# Substitutions in a minibinder modelled against a Bacteroidota CoA-binding protein

The target was a CoA-binding protein from Bacteroidota, and the sequence used may represent one domain of it.

Target sequence: MNKMTNKVTLVVGASINEIRYSNMAVKLLTNYGHSVYAYAVKIGKIDNIEIMTQWPANGSIDTVTMYVGVQRQFDLYDKIIELKPRRIIFNPGTENTELANILISENIEVVINCSLVMLRGGIY

Starting minibinder, 65 residues: QKKLKFSKKNMEEIVDIMVEQYKKKEKENKEAAKNLIEELLEKFKEVQGEEQYKEMVELMKKAIQ

The two are predicted to dock like this:
């Protein structure tokens, strides 16, 4: 039984490939009762979650969990600002000081952590 | 730029998730399950380095046997 409040989550860099940590994240988020939007450059499906190449509507996302590296993030700066999530989580290997500073100035919480650890630890 | 370093407890939490996936995949194909874990551990090594990788490997071995 999952006890977490639903934190609607956008997984950036979702993959159908089970060897990717973003695949695990989509599955674990869903198992813990969070609504998941999966975004990537290539369409696909993870269990019942469609991987979309189209960015979600502004205001629809509580948490962005980042699984792409800095180079792939450049095209997402404005999209994330306009999305106005409550927070972004930079997972290991995705840390971006420039984006983090911009998002802090836009009153978006920046978390440097691991979403899998946060989920299992009950601090998501 | 800060880098996250995992505590032993954090690594155990990740291992628990990996074990769940391993056991599920193992029922279908034992070689695919081994490859899944090897690939996940290699990606962990690339980001977190050799020291934490070795610790994860030991935790993973203990958890699956």
């Amino acid at each position: 039984m999952n006890k977490m409040t639903n934190k609607v989550t956008l997984v950036v860099g979702a993959s159908i490939n089970e060897i990717r940590y973003s695949n695990m994240a989509v599955k674990l988020l869903t198992n813990y009762g969070h609504s998941v939007y999966a975004y990537a450059v290539k369409i696909g499906k993870i269990d019942n979650i469609e991987i979309m190449t189209q960015w979600p509507a502004n205001g629809s996302i509580d948490t962005v969990t980042m699984y792409v590296g800095v180079q792939r993030q450049f095209d997402l700066y404005d999209k994330i600002i306009e999305l106005k999530p409550r927070r972004i989580i930079f997972n290991p290997g995705t840390e971006n000081t420039e984006l983090a500073n911009i998002l802090i100035s836009e009153n978006i919480e920046v978390v440097i952590n691991c979403s899998l650890v946060m989920l299992r630890g009950g601090i998501y | 730029q800060k880098k996250l370093k995992f505590s032993k407890k954090n690594m155990e939490e990740i291992v628990d998730i990996m074990v769940e996936q391993y056991k599920k995949k193992e029922k279908e194909n034992k070689e695919a399950a081994k490859n899944l874990i090897e690939e996940l551990l290699e990606k962990f090594k690339e980001v977190q380095g050799e020291e934490q990788y070795k610790e994860m490997v030991e935790l993973m071995k203990k958890a699956i046997q």

The target site combined hydrophobic helical residues (Tyr21, Met24, Leu28, Leu116 and Val117) and the charged Arg120 with loop residues, including Glu18, Ile19, Pro92, Glu95, Asn113 and Cys114. The binder met this surface with its N-terminal loop and first two helices.

All structures were computed, so every effect on binding is a prediction rather than a measurement. Each mutant was made from, and compared with, the best design up to that point, called the working design. All substitutions were in the binder.

## 1. L36F

Leu36, in the binder's second helix, rested against target Glu18 and Ile19. Its replacement by phenylalanine was expected to reduce affinity, and leucine was kept. Phe36 touched the same residues. Elsewhere, binder Gln1 gained a hydrogen bond to the backbone of target Thr97, while binder Ile17 lost contact with target Met24. The larger ring found no new partners and may have disturbed the fit of the neighbouring helix.

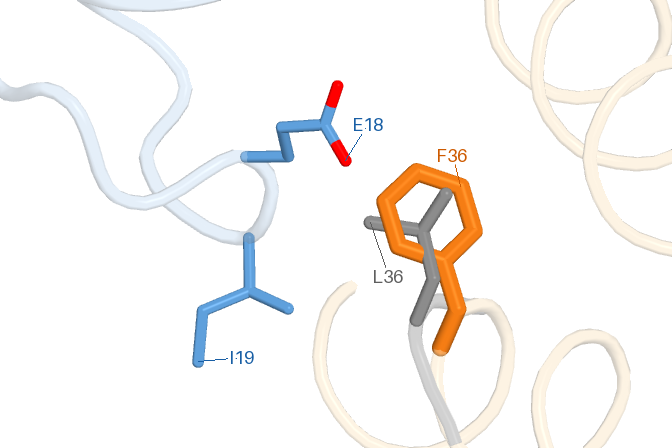
L36F is shown beside target Glu18 and Ile19, with the old side chain in gray, the new one in orange and target residues in blue. Here and below, any dashes link polar atoms that lie close in one sampled model; the discussion ignores those that don't recur across predictions.

## 2. K25T

Lys25, in the first helix, formed a salt bridge with target Glu18. With threonine in its place, predicted binding was reduced, and the mutant was set aside. The binder adopted a different pose, in which Thr25 lay against target Ile19. Threonine is short and uncharged, so it could not preserve an ion pair that had probably helped to orient the helix.

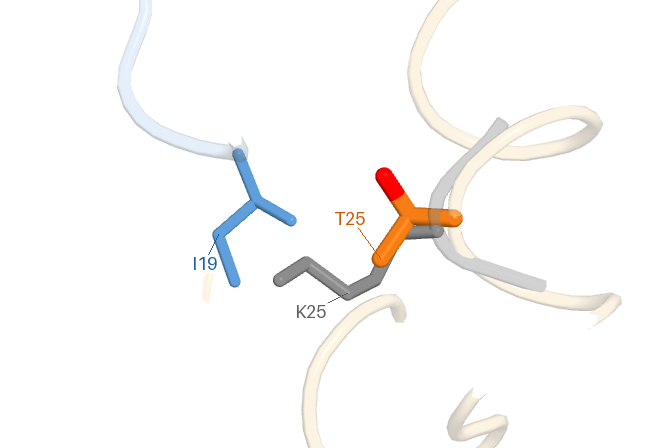
K25T is shown with target Ile19, with the old binder superimposed on the new pose.

## 3. Q1R

The N-terminal Gln1 touched target Glu95 and hydrogen-bonded to its backbone. Arginine was predicted to be tolerated but brought no gain, so glutamine stayed. Arg1 made no persistent contact with the target, despite the acidic residue nearby. Chain ends are often mobile, which may explain why the original contacts could be lost at no evident cost.

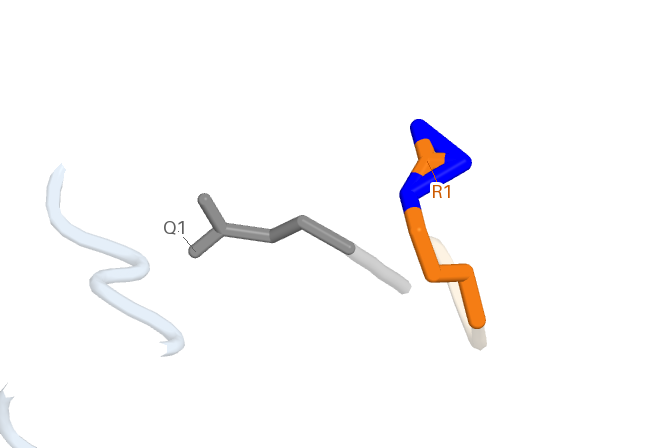
Q1R is shown with the old binder superimposed on the new pose and no target residue near enough to draw.

## 4. E20R

Binder Glu20, in the first helix, made a salt bridge with target Arg120. Arginine at this position was predicted to be severely damaging and was not adopted. The mutant could not be placed reliably on the target, so its contacts were unknown. The likely cause was charge reversal, which would replace an attractive pair with arginines that repel each other.

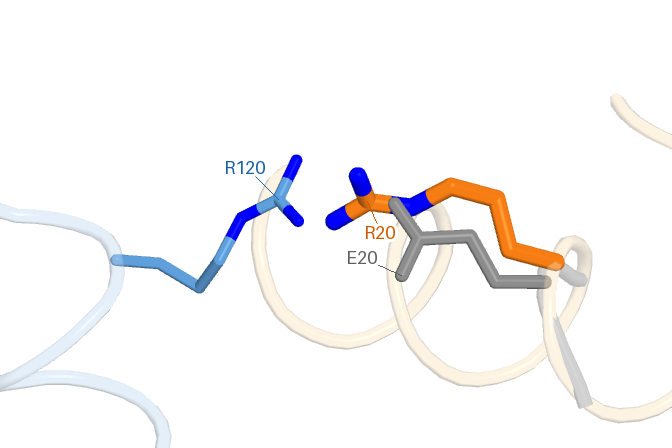
E20R is shown near target Arg120, with the mutant superimposed on the earlier design's pose.

## 5. K43F

Lys43, in the second helix, lay along target Ile19 and Arg20. Predicted binding was greatly reduced by phenylalanine, and lysine was retained. Here too, no dependable binding arrangement emerged. A lysine can lay its flexible hydrocarbon stem against a surface while keeping its charge in water, and a rigid ring may have been unable to fit the same space.

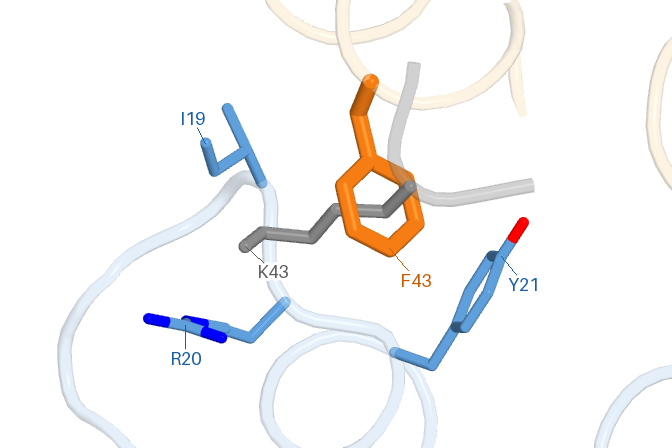
K43F is shown with target Ile19, Arg20 and Tyr21.

## 6. L40Q

Leu40, in the second helix, nestled among target Ile19, Tyr21 and Met24, with a backbone hydrogen bond to Tyr21. The modelled interface deteriorated sharply with glutamine, and the substitution was dropped. The pose shifted, leaving Gln40 against Ile19 and hydrogen-bonded to the backbone of target Glu18. Binder Gln1 also lost its packing against target Glu95, and binder Phe6 its contact with target Val117. The polar amide was probably a poor match for this hydrophobic patch, and its new hydrogen bond did not compensate.

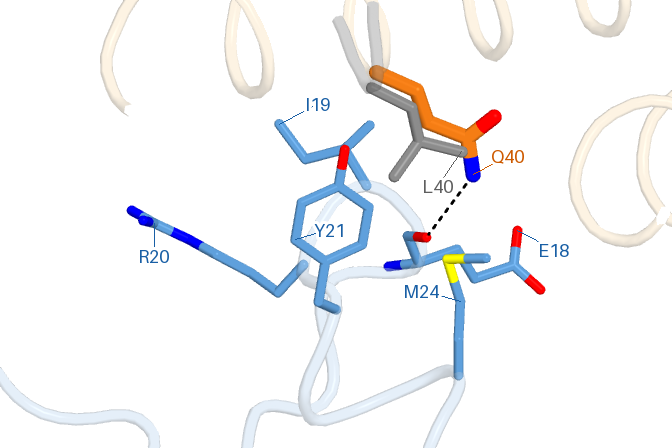
L40Q is shown with target Glu18, Ile19, Arg20, Tyr21 and Met24.

## 7. E13I

Glu13, in the first helix, leaned against target Arg120 without forming a salt bridge. Isoleucine was expected to enhance affinity, and this mutant became the working design. Ile13 kept the Arg120 contact and also reached target Val117. Binder Ile14 gained contact with target Leu116, while binder Ile17 lost contact with target Leu28. A branched hydrophobic side chain plausibly covered the valine and the arginine's hydrocarbon stem better than glutamate had.

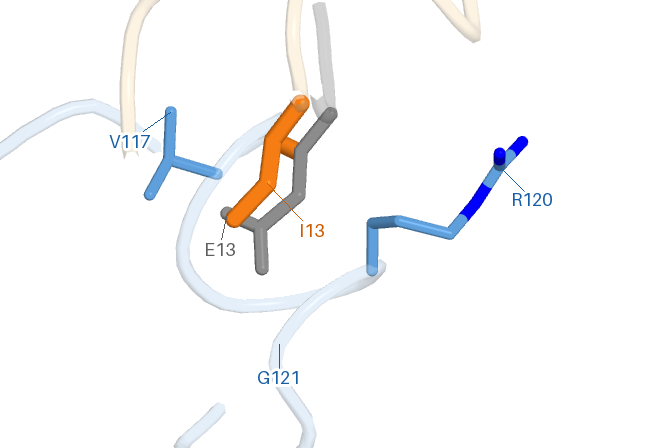
E13I is shown with target Val117, Arg120 and Gly121.

## 8. K2M

Lys2, in the N-terminal loop, only grazed target Glu95, Thr97 and Ile112. Predicted binding was essentially unchanged with methionine, so the working design stood. Met2 settled against target Asn96, Thr97, Ala100 and Ile112. The added contact brought no evident benefit, perhaps because it lay at the edge of the site on a flexible part of the binder.

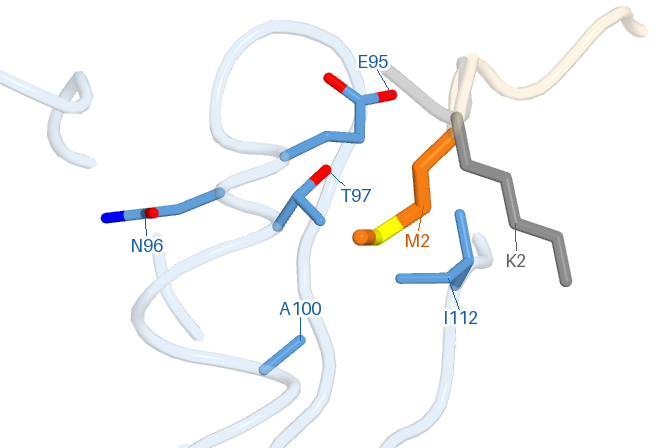
K2M is shown with target Glu95, Asn96, Thr97, Ala100 and Ile112.

## 9. L40F

In the working design, Leu40 still contacted target Ile19, Tyr21 and Met24 and made its backbone hydrogen bond to Tyr21. Phenylalanine was expected to reduce affinity substantially and was not carried forward. Phe40 touched only Tyr21, without the hydrogen bond. Binder Met18 gained contact with target Met24, but binder Ile14 parted from target Leu116 and binder Leu36 from target Glu18. Together with L40Q, this suggested that the position required leucine's size and shape as well as its hydrophobicity.

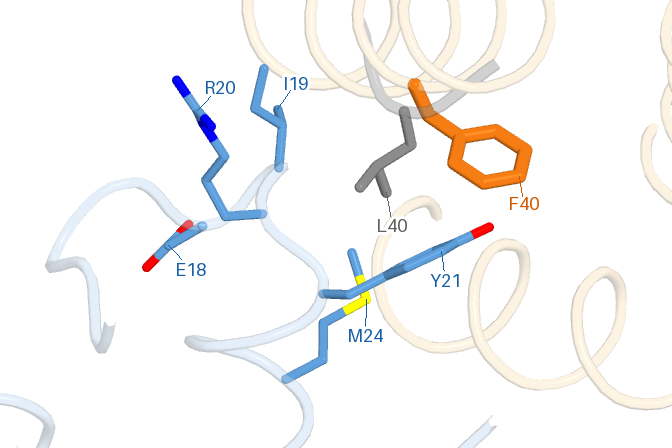
L40F is shown with target Glu18, Ile19, Arg20, Tyr21 and Met24.

## 10. L41M

Leu41, the next residue in the second helix, made only marginal contact with target Tyr21. Methionine was predicted to be tolerated and, lacking any advantage, was not adopted. Met41 remained just as peripheral. Successive helical residues point in different directions, which probably explains why this position accepted a similar hydrophobic residue while lying beside the sensitive Leu40.

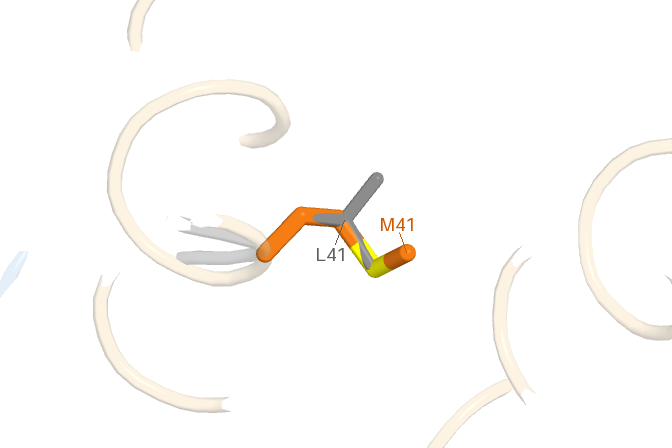
L41M is shown with no target residue near enough to draw.

## 11. K2R

Lys2, with its glancing contacts to target Glu95, Thr97 and Ile112, was next replaced by arginine. The modelled interface neither improved nor deteriorated appreciably, and lysine remained. Arg2 lay against Ile112 and formed no salt bridge with Glu95. The similar results for lysine, methionine and arginine suggested that charge mattered little here, at least among long side chains.

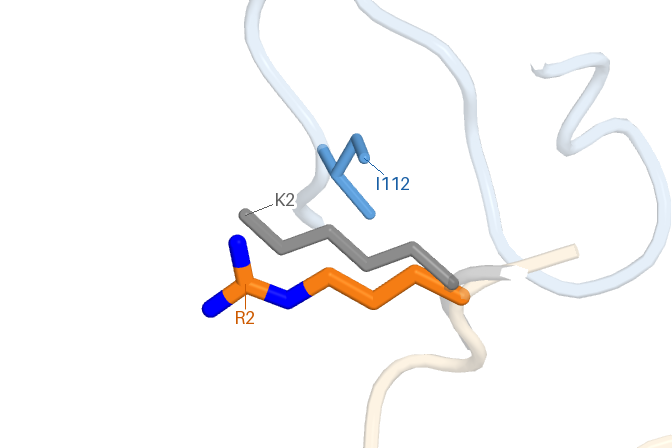
K2R is shown with target Ile112.

## 12. E20K

Binder Glu20, the salt-bridge partner of target Arg120, was changed to lysine. Predicted binding was strongly reduced, and glutamate was kept. Lys20 placed its positive charge close to Arg120. Binder Asp16 formed a new salt bridge with that arginine, but this did not rescue the mutant. Both basic replacements therefore pointed to charge complementarity at position 20, although loss of the ion pair could not be separated from added repulsion.

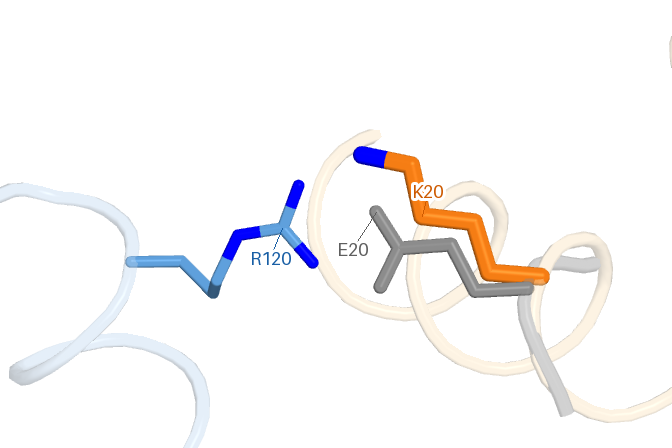
E20K is shown with target Arg120.

## 13. F6L

Phe6, in the N-terminal loop, contacted target Pro92, Cys114 and Val117. Leucine left predicted binding about the same and was not taken up. The smaller Leu6 had no lasting contact with the target, and binder Ile14 lost contact with target Leu116. The contacts did not explain why these losses cost so little.

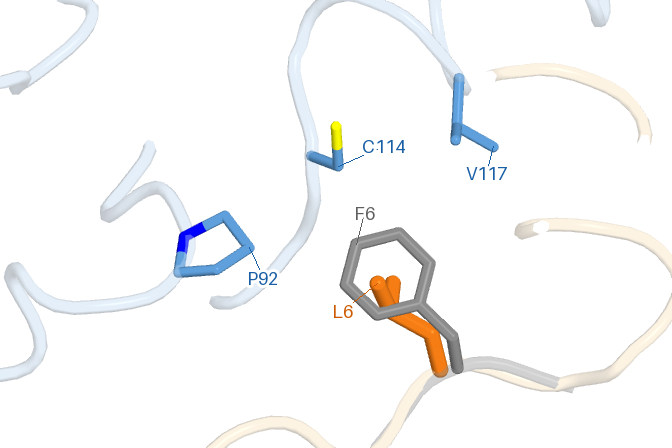
F6L is shown with target Pro92, Cys114 and Val117.

## 14. I14L

Ile14, in the first helix, sat against target Leu116 and Val117. Leucine was predicted to be advantageous, and the mutant became the working design, now carrying E13I+I14L. Leu14 touched Leu116 but no longer Val117, so the gain was not explained by additional contacts. Leucine branches farther from the backbone and favors helices more than isoleucine does, and either property may have helped.

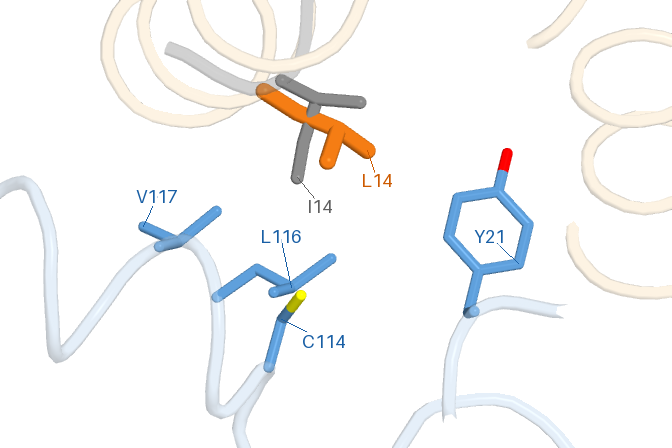
I14L is shown with target Tyr21, Cys114, Leu116 and Val117.

## 15. K3T

Lys3, in the N-terminal loop, brushed target Glu95. Threonine was expected to have little effect on affinity, and the working design was left as it was. Thr3 lay against target Pro92 and Glu95, and binder Ile17 regained contact with target Met24. However, binder Leu4 lost contact with target Pro92, and binder Val47 with target Gly93. These gains and losses may have roughly cancelled.

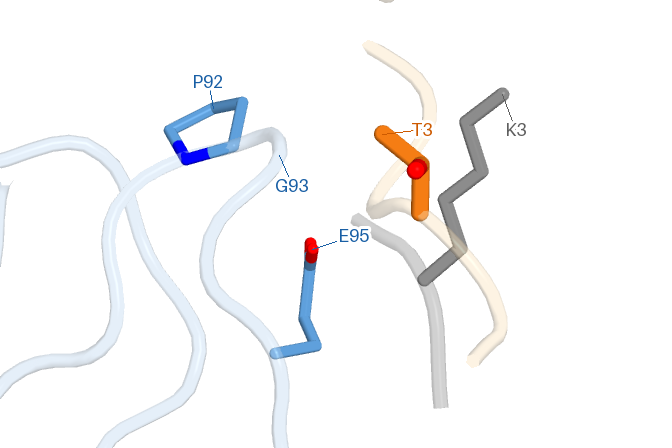
K3T is shown with target Pro92, Gly93 and Glu95.

## 16. D16K

Asp16, one helical turn from binder Glu20, had only slight contact with target Arg120. Lysine was predicted to be tolerated without benefit, and aspartate was retained. Lys16 likewise stayed at the fringe of Arg120. Charge reversal probably mattered less here than at position 20 because this side chain was not closely paired with the arginine.

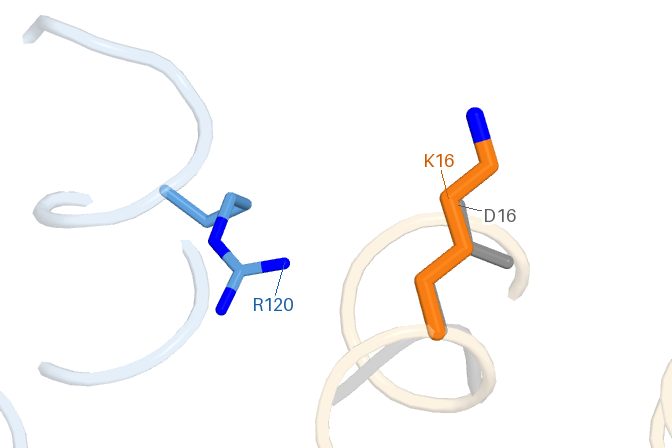
D16K is shown with target Arg120.

## The resulting design

The best design overall was E13I+I14L. Its predicted binding was improved over the starting design, and its interface was modelled with confidence. I14L was assessed only with Ile13 already present.

Final sequence: QKKLKFSKKNMEILVDIMVEQYKKKEKENKEAAKNLIEELLEKFKEVQGEEQYKEMVELMKKAIQ

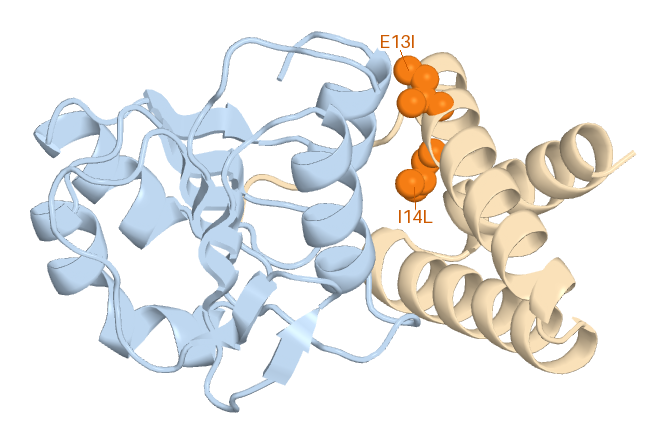
The whole final complex is shown with the target in pale blue, the binder in pale orange and the side chains changed by E13I+I14L as orange spheres.

## What the predictions favored

Against target Leu116, Val117 and the stem of Arg120, the predictions favored aliphatic side chains on the binder's first helix: isoleucine at position 13 and leucine at 14, alongside the unvaried Ile17. They also favored opposite charges at the salt bridges, with binder Glu20 facing target Arg120 and binder Lys25 facing target Glu18.

On the second helix, the preferred residues were leucine at position 40, against target Ile19, Tyr21 and Met24, with leucine at 36 and the flexible lysine at 43 on either side. Binder positions 1, 2, 3, 6, 16 and 41 accepted the replacements tried without a predicted gain, even where contacts were added.

The models argued against a positive charge at binder position 20, a short neutral residue such as threonine at 25, a polar residue such as glutamine at 40, and a bulky phenylalanine ring at 36, 40 or 43.